Q: A leucine on the target meets a tyrosine, a valine and an asparagine from this minibinder. The target is the competence protein ComEA helix-hairpin-helix repeat protein from Ilyobacter, possibly just one domain of it.

Target: MSENRKFLLLILLILGIFAGEKLYKNFNTEKNKKESKYELTVTRNAYKDKNKPLDINKATVDTMLKNGINLRYAEGIDEYREITGGFQNIEELRRIKGIGAKTLEKISGKVKVYEKAKRNKLYINEASDKILLYFGFTKKEIKKIRKKQKENFKINSNIEFRELLDDERYYYFKDFVQYERY

Starting binder: DLPEETQELIEEIAALVPPEDRGNVRLVGRAAAQAGYDYLYGDPSPEGEARAEKALSYFKAVLERFFTIRPRQ

Predicted starting complex, target first:
């Protein structure tokens, strides 16, 4: 059995699951006819990795998958961008669950930060620990935030927020941290 | 649950790619199959259709890395 025919059968069956029995019947009928319109060629496209790195702030999940990025990482990247506004540097990939140093090394050959993203606003009193980690807070800093929120109900101002951080850290966060949505 | 035949077909496709890529082929292939099955037998709504179309698009994207589909001339 030729590799092309086996591949055609598998692809058409998988691609047809969305409309299942219809595509399965049509494939069987079309195979009995002499007029198949499509031919699948098994070709290894090992050369894709030599292309210019993808823009991590713009690449679609489809494009990331075409470039060998695992779906879970591609979806994590998409979520991170939606929440934070996007990547300011490639090291931020490590903020995504499941992306450690080894995975960062693999992905960083395939993606790049071409332009630093502008941060979304962060509503600090509503943000989960996950969202705070995404914006760059350390676990130690999150502990201080939660303690202040418990003591004072919420963090109300830049003055209260500044008390929780070193000056350099406060200066970094103050431009996008919000205390109320109104 | 996906039928066993569908899972076997996904494994056959995975066997055609390098070992390091097989996990992604399985993950994306099973997601596409599950979304299609859910549409046909569970959620035939426009939302169910959209989810199935999205999952299939991802599976096509993964497969296009390794395979070429051409119209017969």
């Amino acid at each position: 059995m030729s590799e092309n025919r086996k591949f055609l059968l598998l692809i058409l069956l998988i691609l047809g699951i969305f409309a299942g029995e219809k595509l399965y019947k049509n494939f069987n009928t079309e195979k009995n006819k002499k007029e198949s319109k499509y031919e699948l060629t098994v070709t290894r496209n090992a050369y894709k990795d030599k292309n210019k790195p993808l823009d991590i702030n713009k690449a679609t999940v489809d494009t990331m998958l075409k470039n060998g990025i695992n779906l879970r990482y591609a979806e994590g990247i998409d979520e991170y961008r939606e929440i934070t506004g996007g990547f300011q540097n490639i090291e931020e990939l490590r903020r995504i669950k499941g992306i450690g140093a080894k995975t960062l090394e693999k992905i960083s050959g395939k993606v790049k930060v071409y332009e630093k993203a502008k941060r979304n606003k962060l509503y600090i009193n509503e943000a989960s620990d996950k969202i705070l980690l995404y914006f760059g807070f350390t676990k130690k800093e999150i502990k201080k935030i939660r303690k202040k929120q418990k003591e004072n109900f919420k963090i109300n101002s830049n003055i209260e927020f500044r008390e929780l951080l070193d000056d350099e850290r406060y200066y970094y966060f103050k431009d996008f941290v919000q205390y109320e949505r109104y | 649950d996906l039928p066993e035949e569908t899972q076997e077909l996904i494994e056959e496709i995975a066997a055609l790619v390098p070992p390091e890529d097989r996990g992604n082929v399985r993950l994306v292939g099973r997601a596409a199959a599950q979304a299609g099955y859910d549409y046909l037998y569970g959620d035939p709504s426009p939302e169910g259709e959209a989810r199935a179309e999205k999952a299939l698009s991802y599976f096509k994207a993964v497969l296009e890395r390794f395979f070429t589909i051409r119209p017969r001339q």

How do they fit together?

A: The binder's three helices lie against the target, and its terminal strand pairs with a target strand. All structures and binding outcomes here are computed, not measured. Each step is compared with the incumbent, the best design so far.

Q: What happens to binding when the binder carries Leu40Arg, in helix 2?

A: It is predicted to stay level, so the incumbent remains. The leucine only grazes target Ile17 and the arginine rests against it, but binder Pro71 leaves target Tyr38.

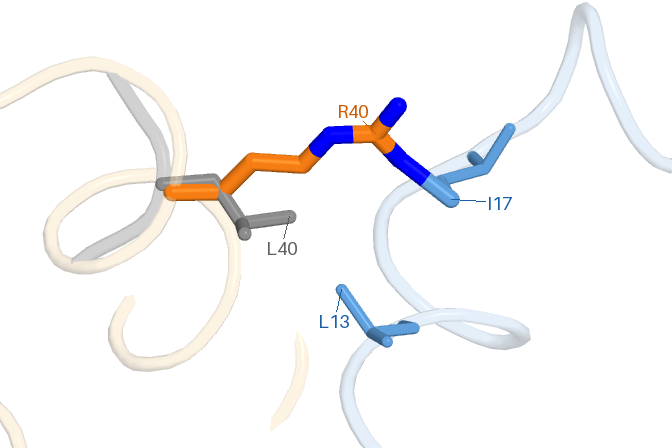
Leu40Arg appears with the old side chain gray, the new one orange, and target Leu13 and Ile17 blue. Each close-up shows one of several predicted models, with close polar atoms joined by dashes; the discussion ignores those that don't recur across predictions.

Q: Where does Arg65Glu in helix 3, with Pro71Asn in the strand, stand?

A: Far behind the incumbent, with no reliable binding mode predicted. Binder Arg65 normally forms a salt bridge with target Asp49, and Pro71 rests on target Tyr38. Charge reversal may cause repulsion, but either mutation could be responsible.

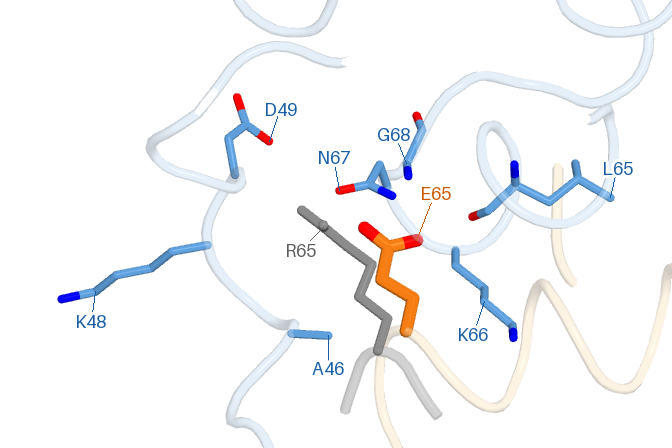
Arg65Glu is shown with target Lys48, Asp49 and Gly68.

Q: Would I regret ordering Gly36Ser, in helix 2?

A: Not really; predicted binding is about unchanged, so it isn't adopted. Glycine brushes target Ile17 and Phe18, while serine finds no lasting partner. Binder Arg65 also loses its salt bridge, which suggests that bridge is dispensable.

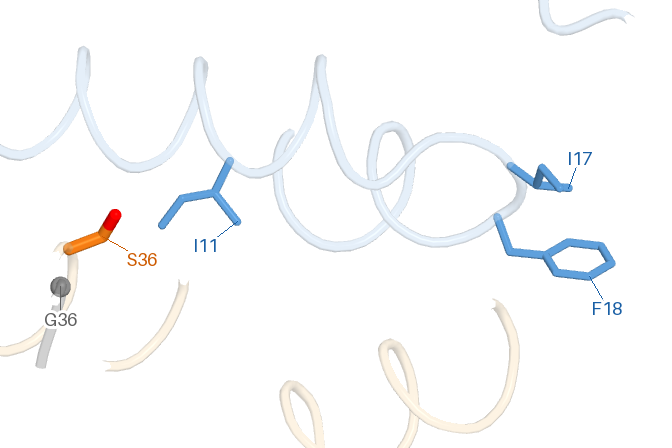
Gly36Ser is shown with target Ile11, Ile17 and Phe18.

Q: What do Leu9Arg in helix 1 and Tyr58Arg in helix 3 do?

A: They weaken predicted binding. Binder Tyr58 covers target Val61, Asp62, Leu65 and Leu71; arginine forms salt bridges with target Asp62 and Glu75 but gives up Val61. The binder shifts, and its residue 9 trades target Leu10 for Leu15 and a hydrogen bond to Ile14's backbone.

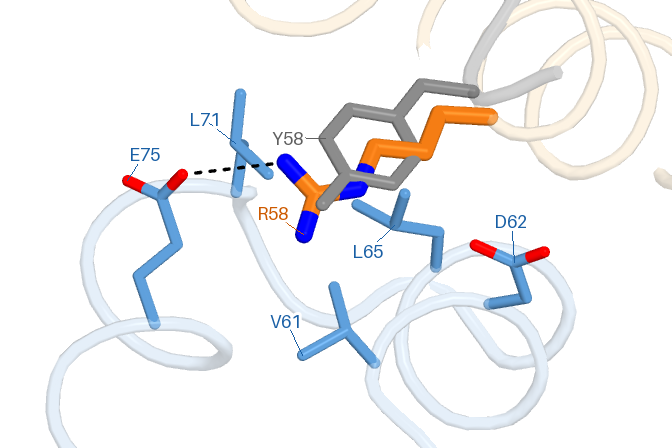
Tyr58Arg is shown with target Val61, Asp62 and Glu75.

Q: Should Leu9Glu with Tyr58Arg bind worse than the incumbent?

A: Yes, worse in the prediction. Binder Glu9 meets target Leu13 instead of Leu10, and Arg58 makes the same bridges. An aromatic ring probably suits that largely hydrophobic patch better, though both variants also sacrifice Leu9.

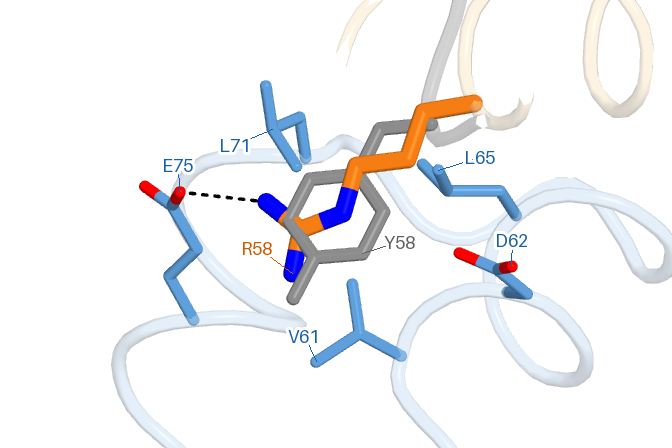
Tyr58Arg appears with target Asp62, Leu65, Leu71 and Glu75.

Q: What happens with Leu63Glu in helix 3 and Phe67His in the strand?

A: Predicted binding deteriorates sharply, and no convincing complex forms. Binder Leu63 ordinarily sits against target Ile11, and Phe67 against target Phe7 and Val42. Burying polar groups there is probably costly.

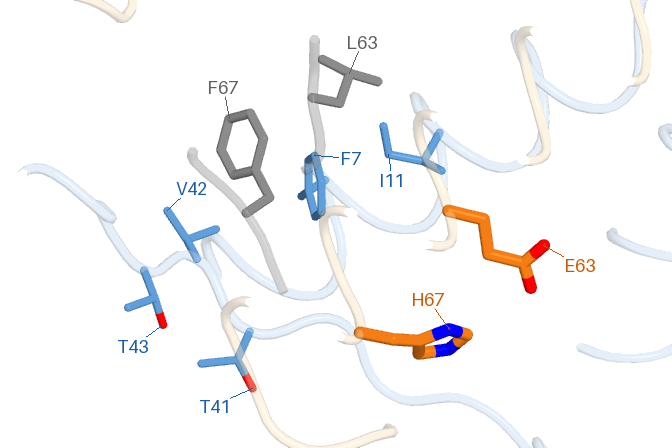
Leu63Glu and Phe67His are overlaid on the earlier pose with target Phe7, Ile11 and Val42.

Q: Where does Phe67Leu alone stand?

A: Behind the incumbent, as modelled. Leucine keeps target Val42 and makes a backbone hydrogen bond to target Asn45, but loses target Phe7 as the pose shifts. Hydrophobicity alone seems insufficient; the ring's size or shape may matter.

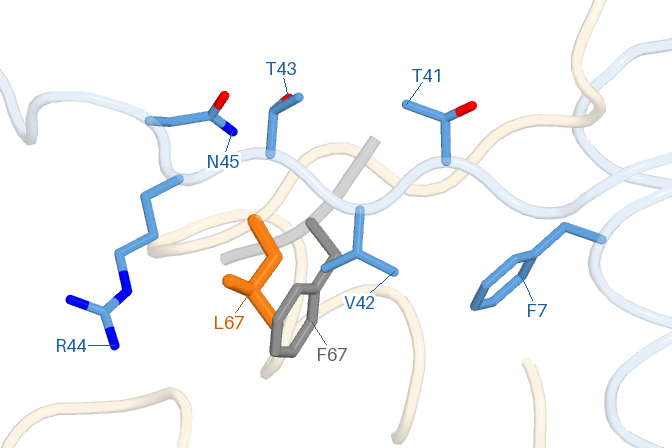
Phe67Leu is shown with target Phe7, Val42 and Asn45.

Q: Would I regret Pro18Trp, in a loop, with Glu53Leu in helix 3?

A: Not really; expected binding is similar, and the incumbent stays. In a shifted pose, tryptophan reaches target Lys48, where proline has no stable partner. Binder residue 53 loses its faint touch on target Phe18.

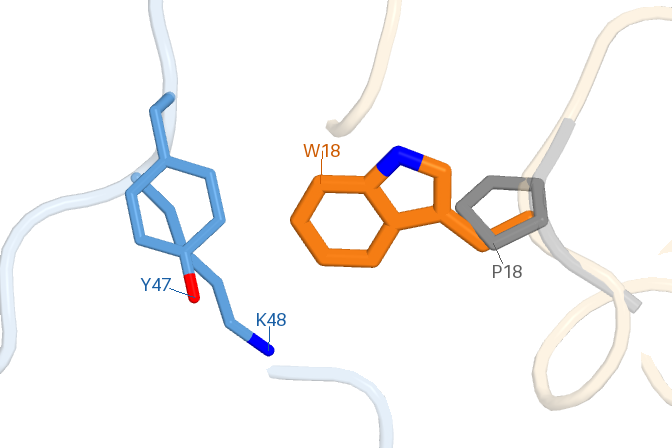
Pro18Trp is shown with target Tyr47 and Lys48.

Q: What does Pro18Thr do alongside Glu49Asp in helix 3?

A: Nothing notable; predicted binding holds steady, and neither is kept. The pose moves, but neither position holds the target before or after, which may explain the tolerance.

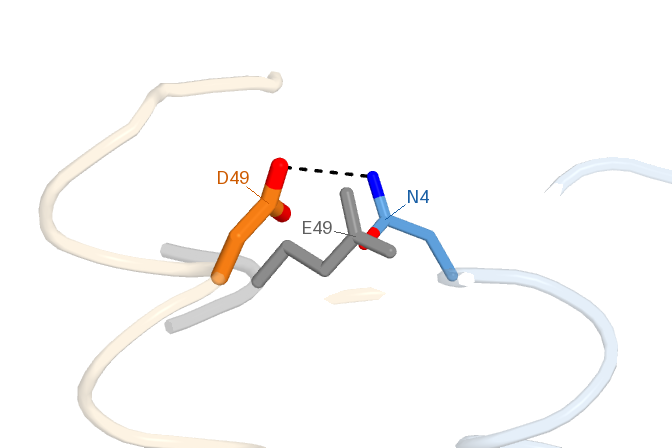
Glu49Asp is shown with target Asn4.

Q: Should Glu53Gln with Phe67Met bind worse?

A: Yes, it is predicted to. The binder shifts, and methionine merely skims target residues 40 to 43, losing the ring's packing against target Phe7 and Val42. Binder Gln53 has no consistent contact, so methionine is the likelier cause.

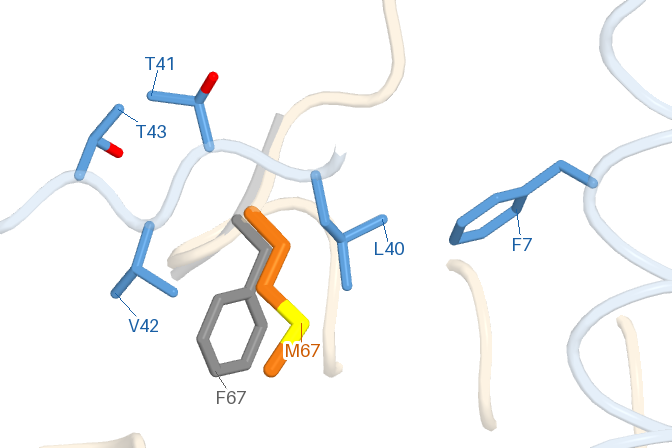
Phe67Met is shown with target Phe7, Leu40 and Val42.

Q: What happens with Phe67Glu and Pro71Thr?

A: Modelled binding deteriorates greatly, leaving no trustworthy pose. Both original side chains lie on hydrophobic surfaces, namely target Phe7, Val42 and Tyr38, which probably suit more polar replacements poorly.

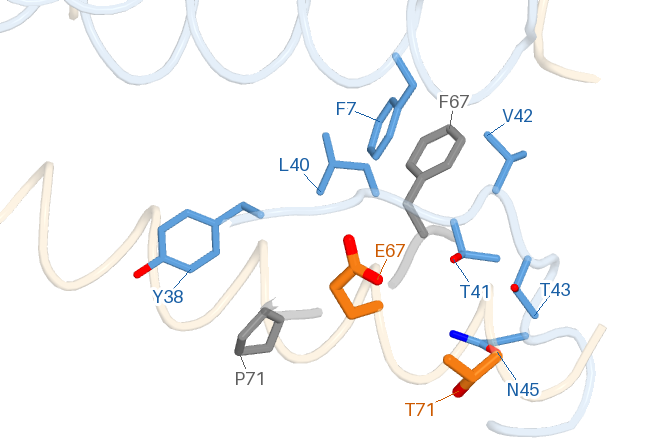
Phe67Glu and Pro71Thr are overlaid on the earlier pose with target Phe7, Tyr38 and Val42.

Q: Where does Leu56Phe with Phe66Asn, both in helix 3, stand?

A: Ahead in predicted binding, so it becomes the incumbent. Binder Phe66 only brushes target residues 43 to 45, whereas Asn66 makes a backbone-to-backbone hydrogen bond with target Asn45. Binder residue 56 goes from packing against target Leu15 to grazing Ile14 and Leu15. The backbone pairing may help, but neither mutation is tested alone.

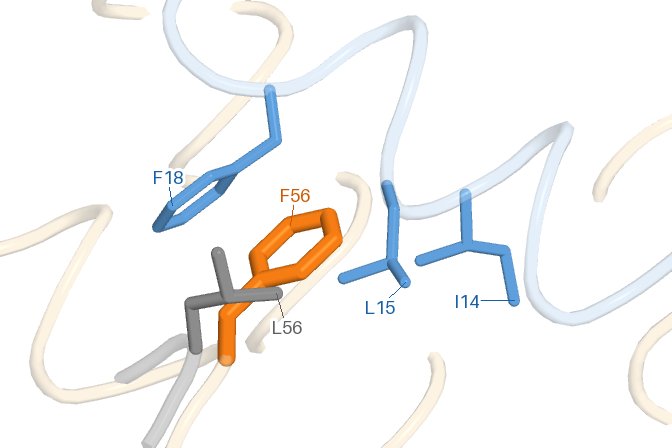
Leu56Phe is shown with target Ile14, Leu15 and Phe18.

Q: Would I regret Leu40Arg on this new incumbent?

A: Probably; predicted binding gets far worse, with no dependable placement. Binder Leu40 has no stable target contact here, so contacts don't explain it. A mutation tolerated in one background need not be tolerated in another.

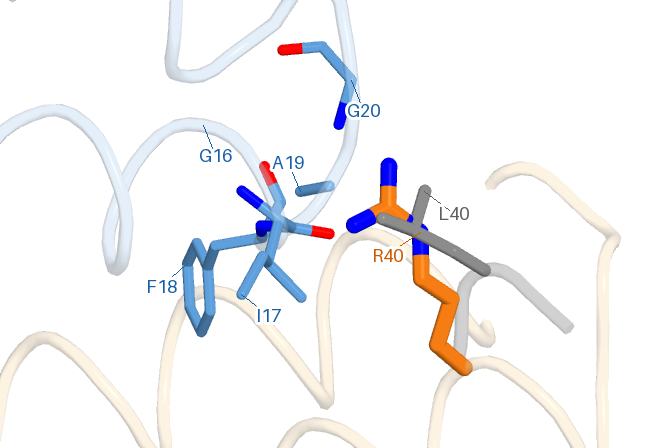
Leu40Arg is overlaid on the earlier pose with target Ile17 and Phe18.

Q: What does Leu16Arg, in helix 1, do?

A: Computed binding holds steady, so leucine stays. Its backbone hydrogen bond to target Arg44 gives way to a light touch on target Val42. The shifted binder loses hydrogen bonds to target Asn45 but gains others to target Thr41 and Lys66, perhaps an even trade.

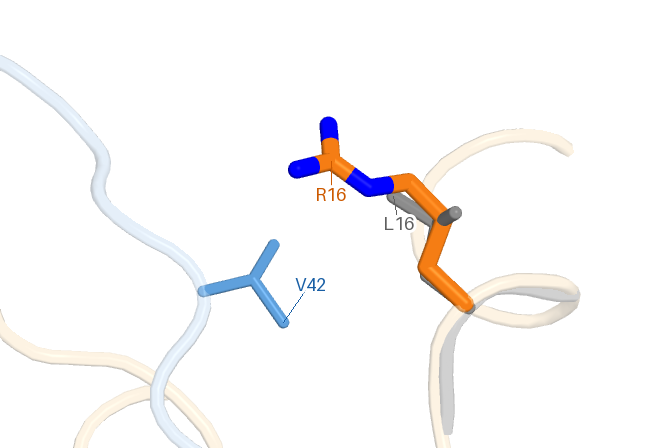
Leu16Arg is shown with target Val42.

Q: Should Ala61Glu, in helix 3, bind worse?

A: Yes, far worse by prediction, without a credible complex. The alanine sits against target Asp62, so glutamate probably brings both crowding and charge repulsion.

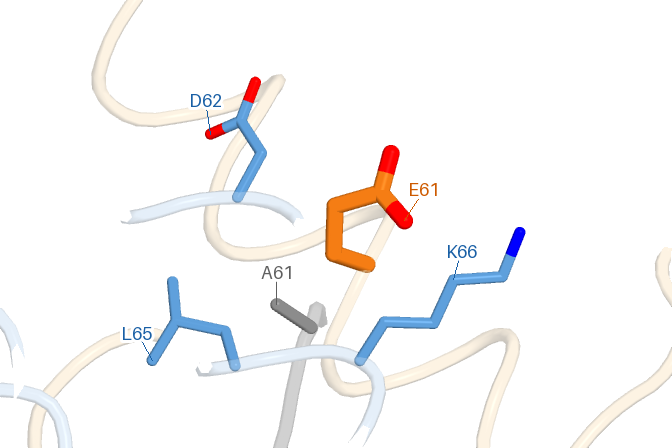
Ala61Glu is shown with target Asp62, Leu65 and Lys66.

Q: What happens with Ala31Ile, in helix 2?

A: Predicted binding improves, and the mutation joins the incumbent. Alanine has no regular partner, while isoleucine just reaches target Leu71. The pose shifts, bringing binder Ala61 against target Leu65 and binder Arg65 against target Lys48, despite their like charges. That resettling may matter more than the direct touch.

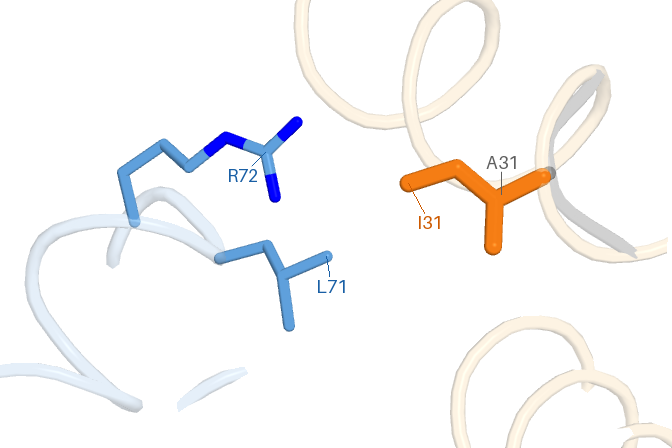
Ala31Ile is shown with target Leu71 and Arg72.

Q: Where does Ile69Val, in the strand, stand?

A: Behind the incumbent in the prediction. Both side chains rest on target Leu40, so the contacts don't show why; the smaller valine may fill the space less well.

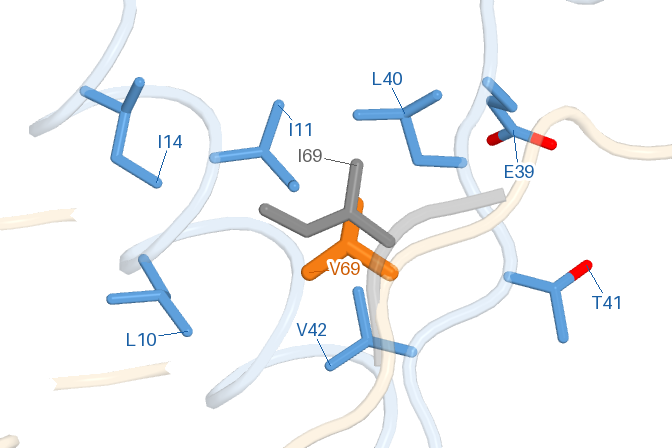
Ile69Val is shown with target Leu10, Ile11, Ile14 and Leu40.

Q: Which design is best overall?

A: The one carrying Ala31Ile, Leu56Phe and Phe66Asn. It is predicted to bind far better than the start, with a confidently modelled interface.

Its sequence: DLPEETQELIEEIAALVPPEDRGNVRLVGRIAAQAGYDYLYGDPSPEGEARAEKAFSYFKAVLERNFTIRPRQ

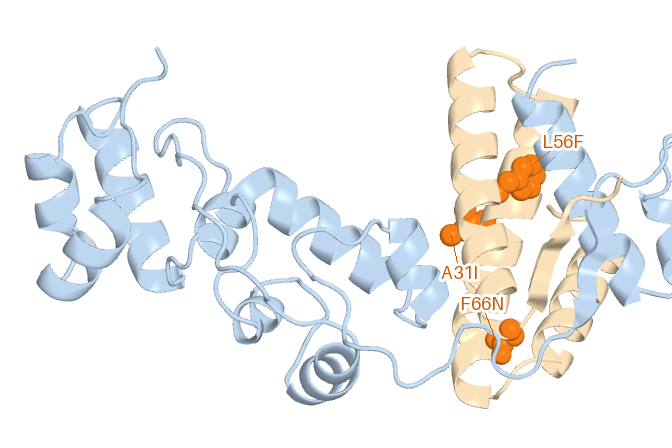
The final complex shows the target pale blue, the binder pale orange and the mutated side chains as orange spheres.

Q: What does this target want from a binder?

A: The predictions favor hydrophobic cover for target Leu65 and Leu71, supplied by binder Leu27, Val28, Tyr58 and Val62, with isoleucine at 31 nearby and a small alanine at 61. Polar contacts surround that patch: binder Asn24 bonds to the target backbone, Ser57 to target Asp62, and binder Glu20 and Glu64 pair with target Lys48 and Lys66.

They also favor a strand whose backbone, at binder 68, 70 and 72, pairs with target Thr41, Glu39 and Lys37. It does best with phenylalanine at 67 and isoleucine at 69 against the target's Leu40 and Val42 surface, while binder Pro71 rests on target Tyr38. Binder Phe56 and Asn66 are favored as a pair.

The predictions argue against glutamate at binder 61, shrinking Ile69, replacing Phe67, and arginine at 40 once that pair is present. Charges at 9, 58 and 63, charge reversal at 65 and polar replacements at 71 also look unfavorable, though that evidence comes only from combined mutations.